# Nanobody substitutions against a flavodoxin-like domain-containing protein

The target was a flavodoxin-like domain-containing protein from a Bacillota bacterium, possibly represented here by a single domain.

Target sequence: MSCGVVYFSRDNNTKAGAEYLASVKYAVLVRLVEEKPCSFLGGVWKALFRKASRLTGRPWEEVRDCEELYLLTPVWAGSSTPAMNAFLQKADFTGKLVTIITFQADPNLSGSSKTHAQIKAAVEQKGGRVAAAYACHGGGLGVFAGKDYIEEQIMRILQQANNTD

Starting nanobody, numbered sequentially along the chain: QVQLVESGGGLVQAGASLRLSCAASGSLLKSSDYLMGWYRQAPGKQRELVAAIYSADDSSNYADSVKGRFTISRDRAKNMVYLQMNSLKPEDTAVYYCNFQGYIKGRRWTSWGQGTQVTVSS

A model of the two together, with the target as the first chain:
Amino acid sequence: MSCGVVYFSRDNNTKAGAEYLASVKYAVLVRLVEEKPCSFLGGVWKALFRKASRLTGRPWEEVRDCEELYLLTPVWAGSSTPAMNAFLQKADFTGKLVTIITFQADPNLSGSSKTHAQIKAAVEQKGGRVAAAYACHGGGLGVFAGKDYIEEQIMRILQQANNTD
Amino acid sequence: QVQLVESGGGLVQAGASLRLSCAASGSLLKSSDYLMGWYRQAPGKQRELVAAIYSADDSSNYADSVKGRFTISRDRAKNMVYLQMNSLKPEDTAVYYCNFQGYIKGRRWTSWGQGTQVTVSS
Repeated sequence: MSCGVVYFSRDNNTKAGAEYLASVKYAVLVRLVEEKPCSFLGGVWKALFRKASRLTGRPWEEVRDCEELYLLTPVWAGSSTPAMNAFLQKADFTGKLVTIITFQADPNLSGSSKTHAQIKAAVEQKGGRVAAAYACHGGGLGVFAGKDYIEEQIMRILQQANNTD
Repeated sequence: QVQLVESGGGLVQAGASLRLSCAASGSLLKSSDYLMGWYRQAPGKQRELVAAIYSADDSSNYADSVKGRFTISRDRAKNMVYLQMNSLKPEDTAVYYCNFQGYIKGRRWTSWGQGTQVTVSS
């Protein structure tokens, strides 16, 4: 397996995108699961200060042999999520080409550029290269936008990647 | 549903201390899961987070620019939040706003105070 999809999701928007992407890319699908789930506001609290949560298992080992990674996360408080921060702190990205995909409730996708820069810096600091970063819309707070809507956005991303070559 | 009233601002010289107070009232304060904090806005700049406290465990966090100089605290019984500002610098000059953020029954609730001016002269 040379492709992996690593994601965190709370309201199923990111999950739907990750599952579809993994099916199309024939990727290993890795869900980030926090050891101690917290309230939504507890998660926003940590994200506001760029904290990391503790994860179950060793998700960085599940994608160790992947040459291509897709990292999928919601945007919280204009930042990455605590679960994704924990993965970024532990993973070694040496020899990996990374694509970043974020999901947010704001249809104008405000704050995505800051989040993309944060994740890109962390990946590069750990030896990886970032091929691209994309932002998706994922419905309101706690609201699932629908499978077809999310999958359409992933399809457009994959078409864009092919066309920029 | 949360009303916030700030006080304690003023004009001080560099190196001085001030204590800001925020009186909170309203039914959402009965929740055990909310954030309260202080933001500030200098002329021509965006409002920025200074310090916050999480109601569930009273943990606190600070912007890097104020760490070691400012302390946020609260009095649960009086629904008061305080910002102790020591070693004030001219760069701390701003309007300081108290903020409430709650997530209750799937809804996000946000309240702001009117602001209190802090001016630090050199």

All structures and effects described here were computed, and none was measured by experiment.

## L to P at position 35

Changing L to P at position 35, in the binder's CDR1, lowered predicted affinity. In the starting design, the leucine lay against L41 and W45 in a helix of the target. The variant could not be placed reliably, so its contacts were unknown. Proline has less reach than leucine and restricts the backbone, and either property could have disturbed this hydrophobic contact.

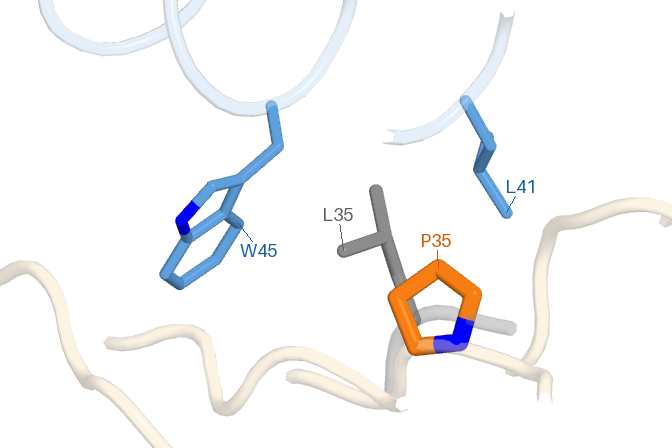
L to P at position 35, overlaid on the earlier pose near target L41 and W45, with the old side chain in gray, the new one in orange and target residues in blue. Here and below, any dashes link polar atoms that lie close in one sampled model; the description keeps to bonds found in a majority of the models.

## Y to T at position 54

The predicted effect of Y to T at position 54, in CDR2, was negative. The tyrosine had rested against target G42 and W45 while hydrogen bonding to S39 and the backbone of G42. No dependable binding arrangement emerged with threonine. Glycine leaves room on a helix surface for a broad ring, and threonine was probably too short to fill it, despite retaining a hydroxyl.

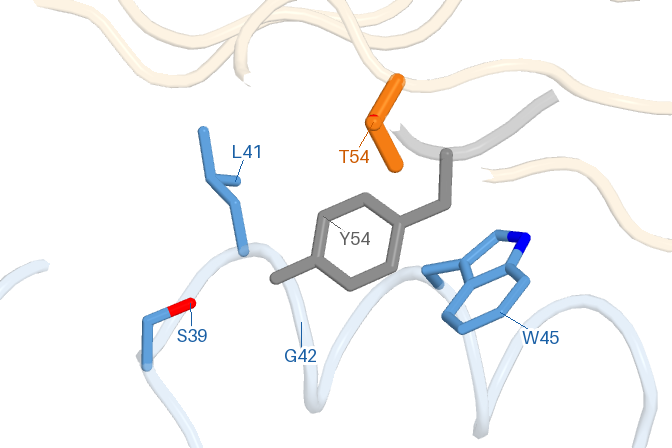
Y to T at position 54, with target S39, L41, G42 and W45.

## L to P at position 35 and A to P at position 52

Predicted affinity fell when L to P at position 35 was combined with A to P at position 52. The CDR2 alanine had sat against target W45 and F49, near the leucine's contact with L41 and W45. The variant's placement was uncertain. Since proline at 35 had already been unfavorable alone, this result said little about proline at 52.

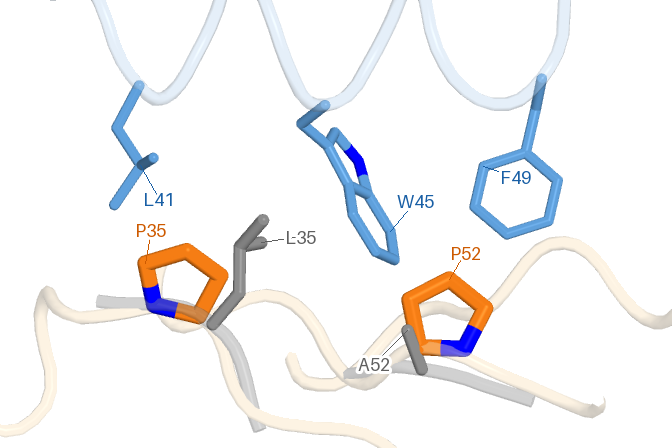
L to P at position 35 and A to P at position 52, overlaid on the earlier pose with target L41, W45 and F49.

## Y to V at position 54 and R to Y at position 108

Together, Y to V at position 54 and R to Y at position 108 had a negative predicted effect. No reliable complex was modelled. Valine could supply neither the tyrosine's ring against target G42 and W45 nor its side-chain hydrogen bonding, whereas the CDR3 arginine had only grazed target L141. The change at 54 was the likelier cause, although this variant did not separate the two.

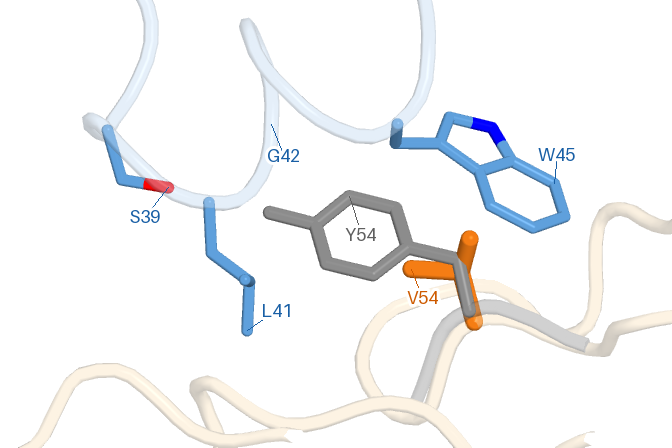
Y to V at position 54, overlaid on the earlier pose with target S39, L41, G42 and W45.

## I to V at position 53 and Y to F at position 54

With I to V at position 53 and Y to F at position 54, predicted affinity stayed about level, and the starting design remained the current lead. Either residue at CDR2 position 53 only brushed target W45. The phenylalanine lay against target L41, G42 and W45 without the tyrosine's hydrogen bonds, and binder D33 also lost its bond to target S39. Tolerance of these losses suggested that the ring at 54 mattered more than its hydroxyl.

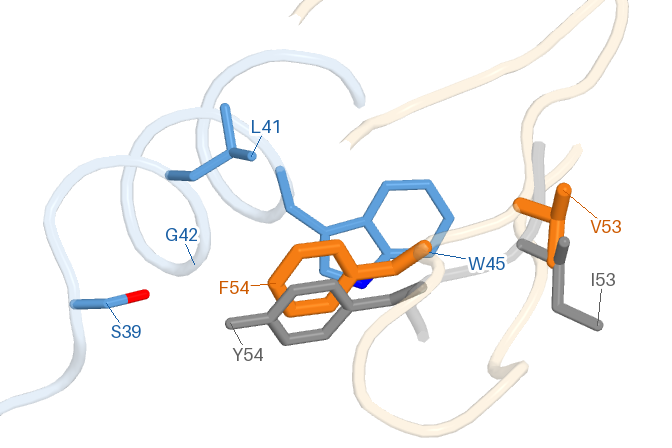
I to V at position 53 and Y to F at position 54, with target S39, L41, G42 and W45.

## A to H at position 52 and S to T at position 60

Substituting A to H at position 52 and S to T at position 60, both in CDR2, reduced predicted affinity. The alanine had fitted against target W45 and F49, while the serine had made only marginal contact with W45. The variant had no trustworthy placement. A larger, more polar histidine may have crowded the target's aromatic rings, but its effect was not isolated.

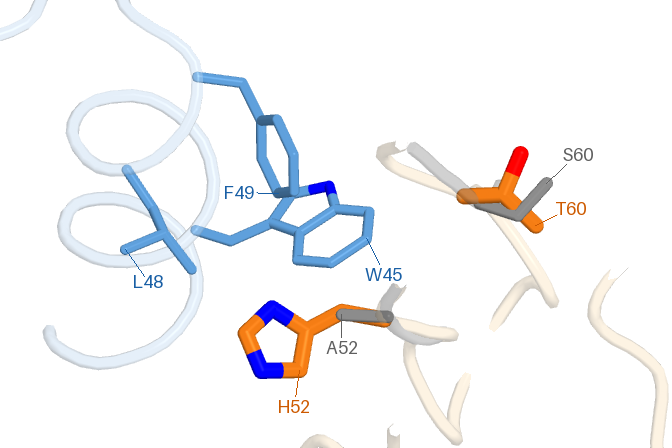
A to H at position 52 and S to T at position 60, overlaid on the earlier pose with target W45, L48 and F49.

## Q to I at position 101 and R to L at position 108

Predicted affinity rose with Q to I at position 101 and R to L at position 108, and this CDR3 variant became the current lead. The isoleucine, like the glutamine, only skimmed target L41. At 108, leucine settled against target L141, a loop residue that arginine had scarcely reached. Replacing a charge with a nonpolar group beside a leucine was a plausible source of the gain, though either substitution could have contributed.

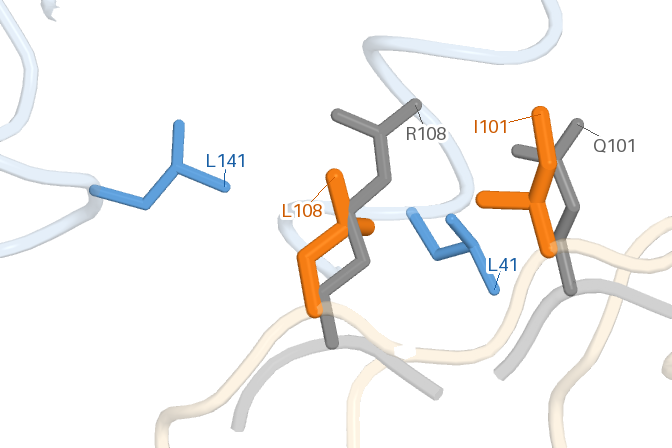
Q to I at position 101 and R to L at position 108, with target L41 and L141.

## Y to A at position 34

The predicted effect of Y to A at position 34, in CDR1, was neutral, and the substitution was not kept. Both side chains had only a glancing contact with target L41. Nearby, binder L35 exchanged target L41 for V44, while binder L108 picked up L41. Unlike the ring at 54, this one appeared to contribute little to the interface.

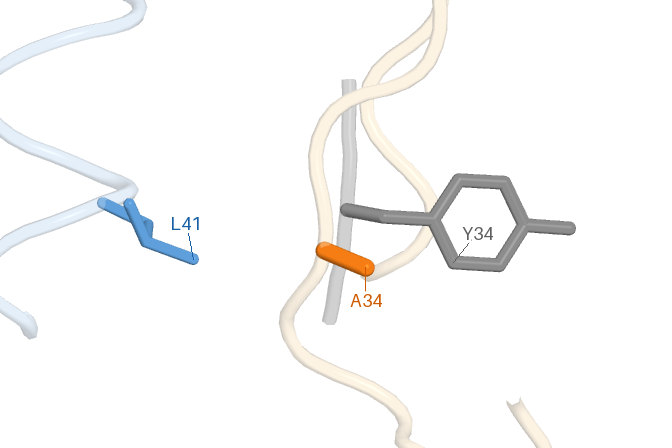
Y to A at position 34, with target L41.

## I to T at position 53 and S to T at position 60

Predicted affinity was essentially unchanged by I to T at position 53 with S to T at position 60, so neither was carried forward. Both positions remained at the fringe of target W45, and binder D33 lost its packing against target L41. The tolerance of threonine at 60 here pointed toward histidine at 52 as the problem in the earlier pair.

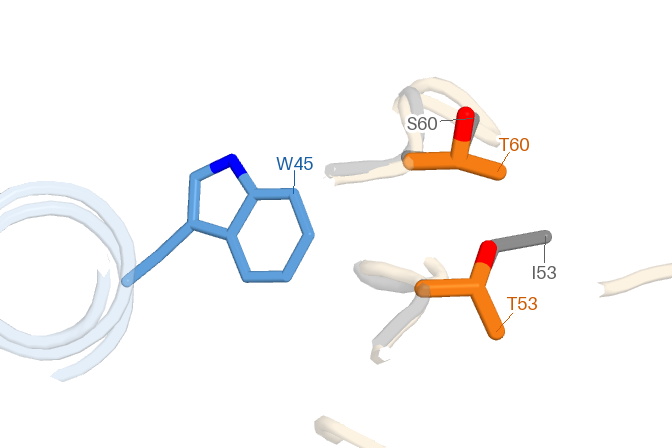
I to T at position 53 and S to T at position 60, with target W45.

## Y to N at position 54 and Y to R at position 103

Pairing Y to N at position 54 with Y to R at position 103 made predicted affinity fall. In the current lead, binder Y54 covered target L41, G42 and W45 and hydrogen bonded to S39 and the G42 backbone. Asparagine retained only the W45 contact. In CDR3, Y103 had lain against target F40 and L41, which arginine hardly reached. Binder L35 gained contact with target V44, but this apparently did not offset the exchange of aromatic rings for polar groups on a hydrophobic surface.

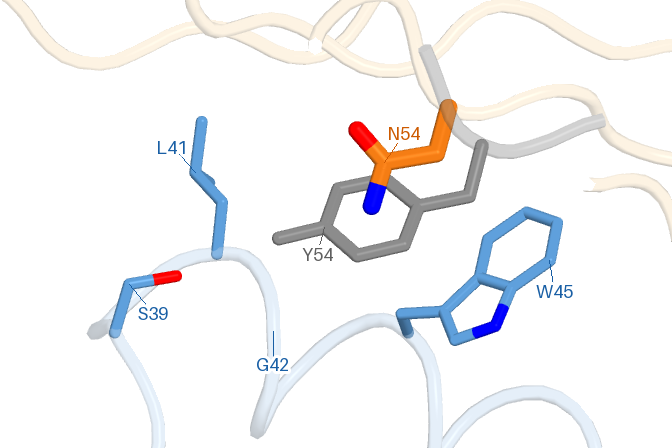
Y to N at position 54, with target S39, L41, G42 and W45.

## S to D at position 59

S to D at position 59, in CDR2, had a strongly negative predicted effect. The serine had hydrogen bonded to target W45, and the aspartate variant could not be positioned with confidence. Aspartate can accept hydrogen bonds, but it is larger and charged. The site probably depended on a small, neutral partner for the tryptophan.

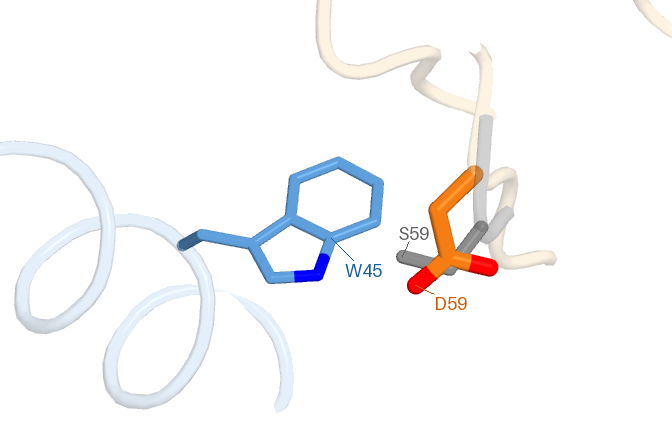
S to D at position 59, with target W45.

## L to Y at position 35 and S to V at position 59

Predicted affinity dropped sharply with L to Y at position 35 and S to V at position 59. The modelled complex was too uncertain to assign contacts. Tyrosine may have been too bulky for the leucine's place against target L41 and W45, while valine lacked the hydroxyl for serine's hydrogen bond to W45. Either could have accounted for the loss.

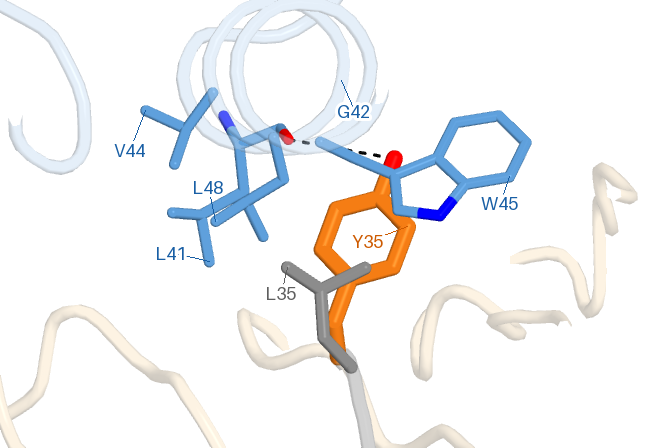
L to Y at position 35, with target L41, G42, V44, W45 and L48.

## Y to V at position 54

On its own, Y to V at position 54 caused a large fall in predicted affinity. It removed the ring that covered target L41, G42 and W45, along with the hydrogen bonds, and left no credible binding arrangement. Set beside the threonine, asparagine and phenylalanine variants, this suggested that hydrophobicity alone was insufficient and that the site needed an aromatic ring's reach and flat shape.

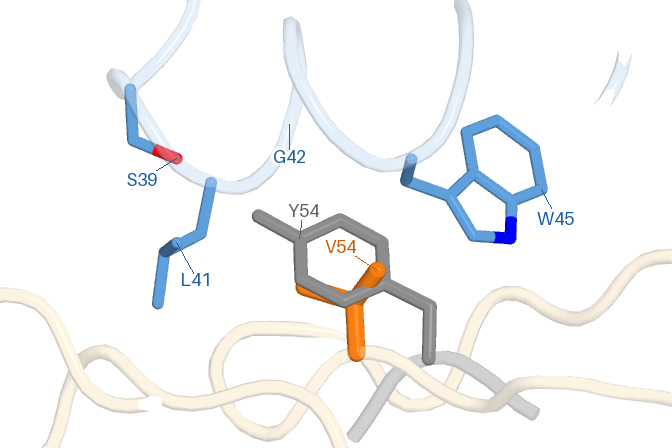
Y to V at position 54, with target S39, L41, G42 and W45.

## L to I at position 35 and Y to L at position 103

The predicted effect of L to I at position 35 with Y to L at position 103 was positive, and the variant became the current lead. Isoleucine kept the contacts with target L41 and W45 and added V44 and L48. Leucine at 103 held target F40 but gave up L41. Elsewhere, binder D33 lost its packing against target L41, as did binder L108 against target L141. Isoleucine's branching may have fitted the helix face well enough to outweigh these losses, although neither substitution was tested alone.

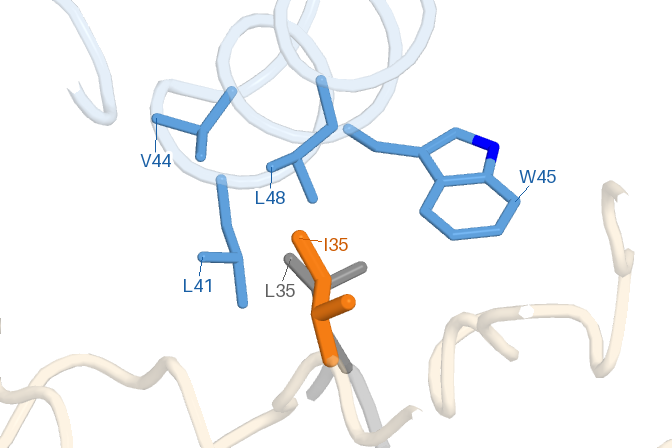
L to I at position 35, with target L41, V44, W45 and L48.

## I to K at position 101

Changing I to K at position 101 raised predicted affinity, and the variant replaced the current lead. Isoleucine had been only loosely near target L41, V44 and L48, whereas lysine packed against L48. Its long, flexible carbon chain probably provided the reach while allowing the charged tip to stay solvated. No salt bridge appeared that would credit the charge itself.

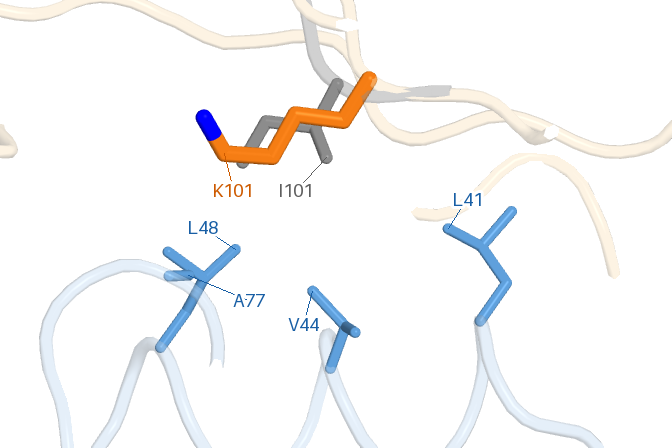
I to K at position 101, with target L41, V44, L48 and A77.

## The resulting design

The best design overall carried L to I at position 35, Q to K at position 101 (by way of I), Y to L at position 103 and R to L at position 108. Its predicted affinity was far above that of the starting design, and its interface was modelled with moderate confidence.

Final nanobody: QVQLVESGGGLVQAGASLRLSCAASGSLLKSSDYIMGWYRQAPGKQRELVAAIYSADDSSNYADSVKGRFTISRDRAKNMVYLQMNSLKPEDTAVYYCNFKGLIKGRLWTSWGQGTQVTVSS

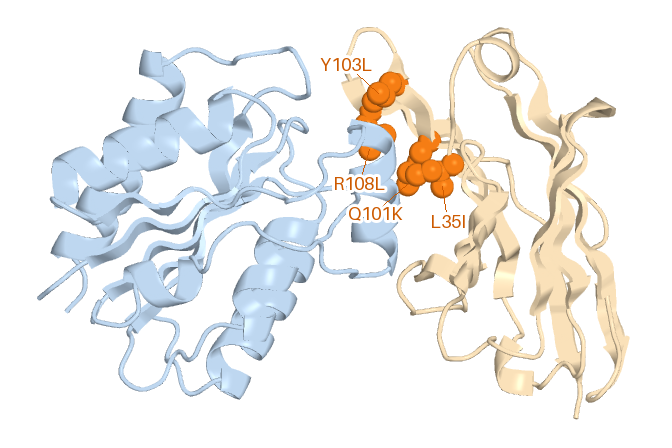
The final complex, with the target in pale blue, the binder in pale orange and side chains that differ from the start as orange spheres.

## What the predictions favored for this target

The predictions favored covering the target's hydrophobic helical surface from F40 to F49, centered on W45. Binder position 54 called for an aromatic ring over target L41, G42 and W45, with the hydroxyl apparently optional. Position 59 favored serine, hydrogen bonded to W45. Position 35 suited a medium-sized aliphatic side chain, with isoleucine spanning target L41, V44, W45 and L48.

Around this core, binder A52 and N61 lay against target W45 and F49, and framework L49 met target L48 and F49, although positions 49 and 61 were never varied. In CDR3, the predictions favored a long side chain at 101 to reach target L48 and a hydrophobic one at 103 against target F40. Leucine at 108 arrived in a favorable pair, but its contact with target L141 did not persist. Positions 34, 53 and 60 tolerated the changes seen in the neutral variants.

The clearest substitutions to avoid, by prediction, were short nonaromatic residues at 54, aspartate at 59 and proline at 35. Proline or histidine at 52, tyrosine at 35, valine at 59, arginine at 103 and tyrosine at 108 appeared only in unfavorable pairs, so the evidence against each was weaker.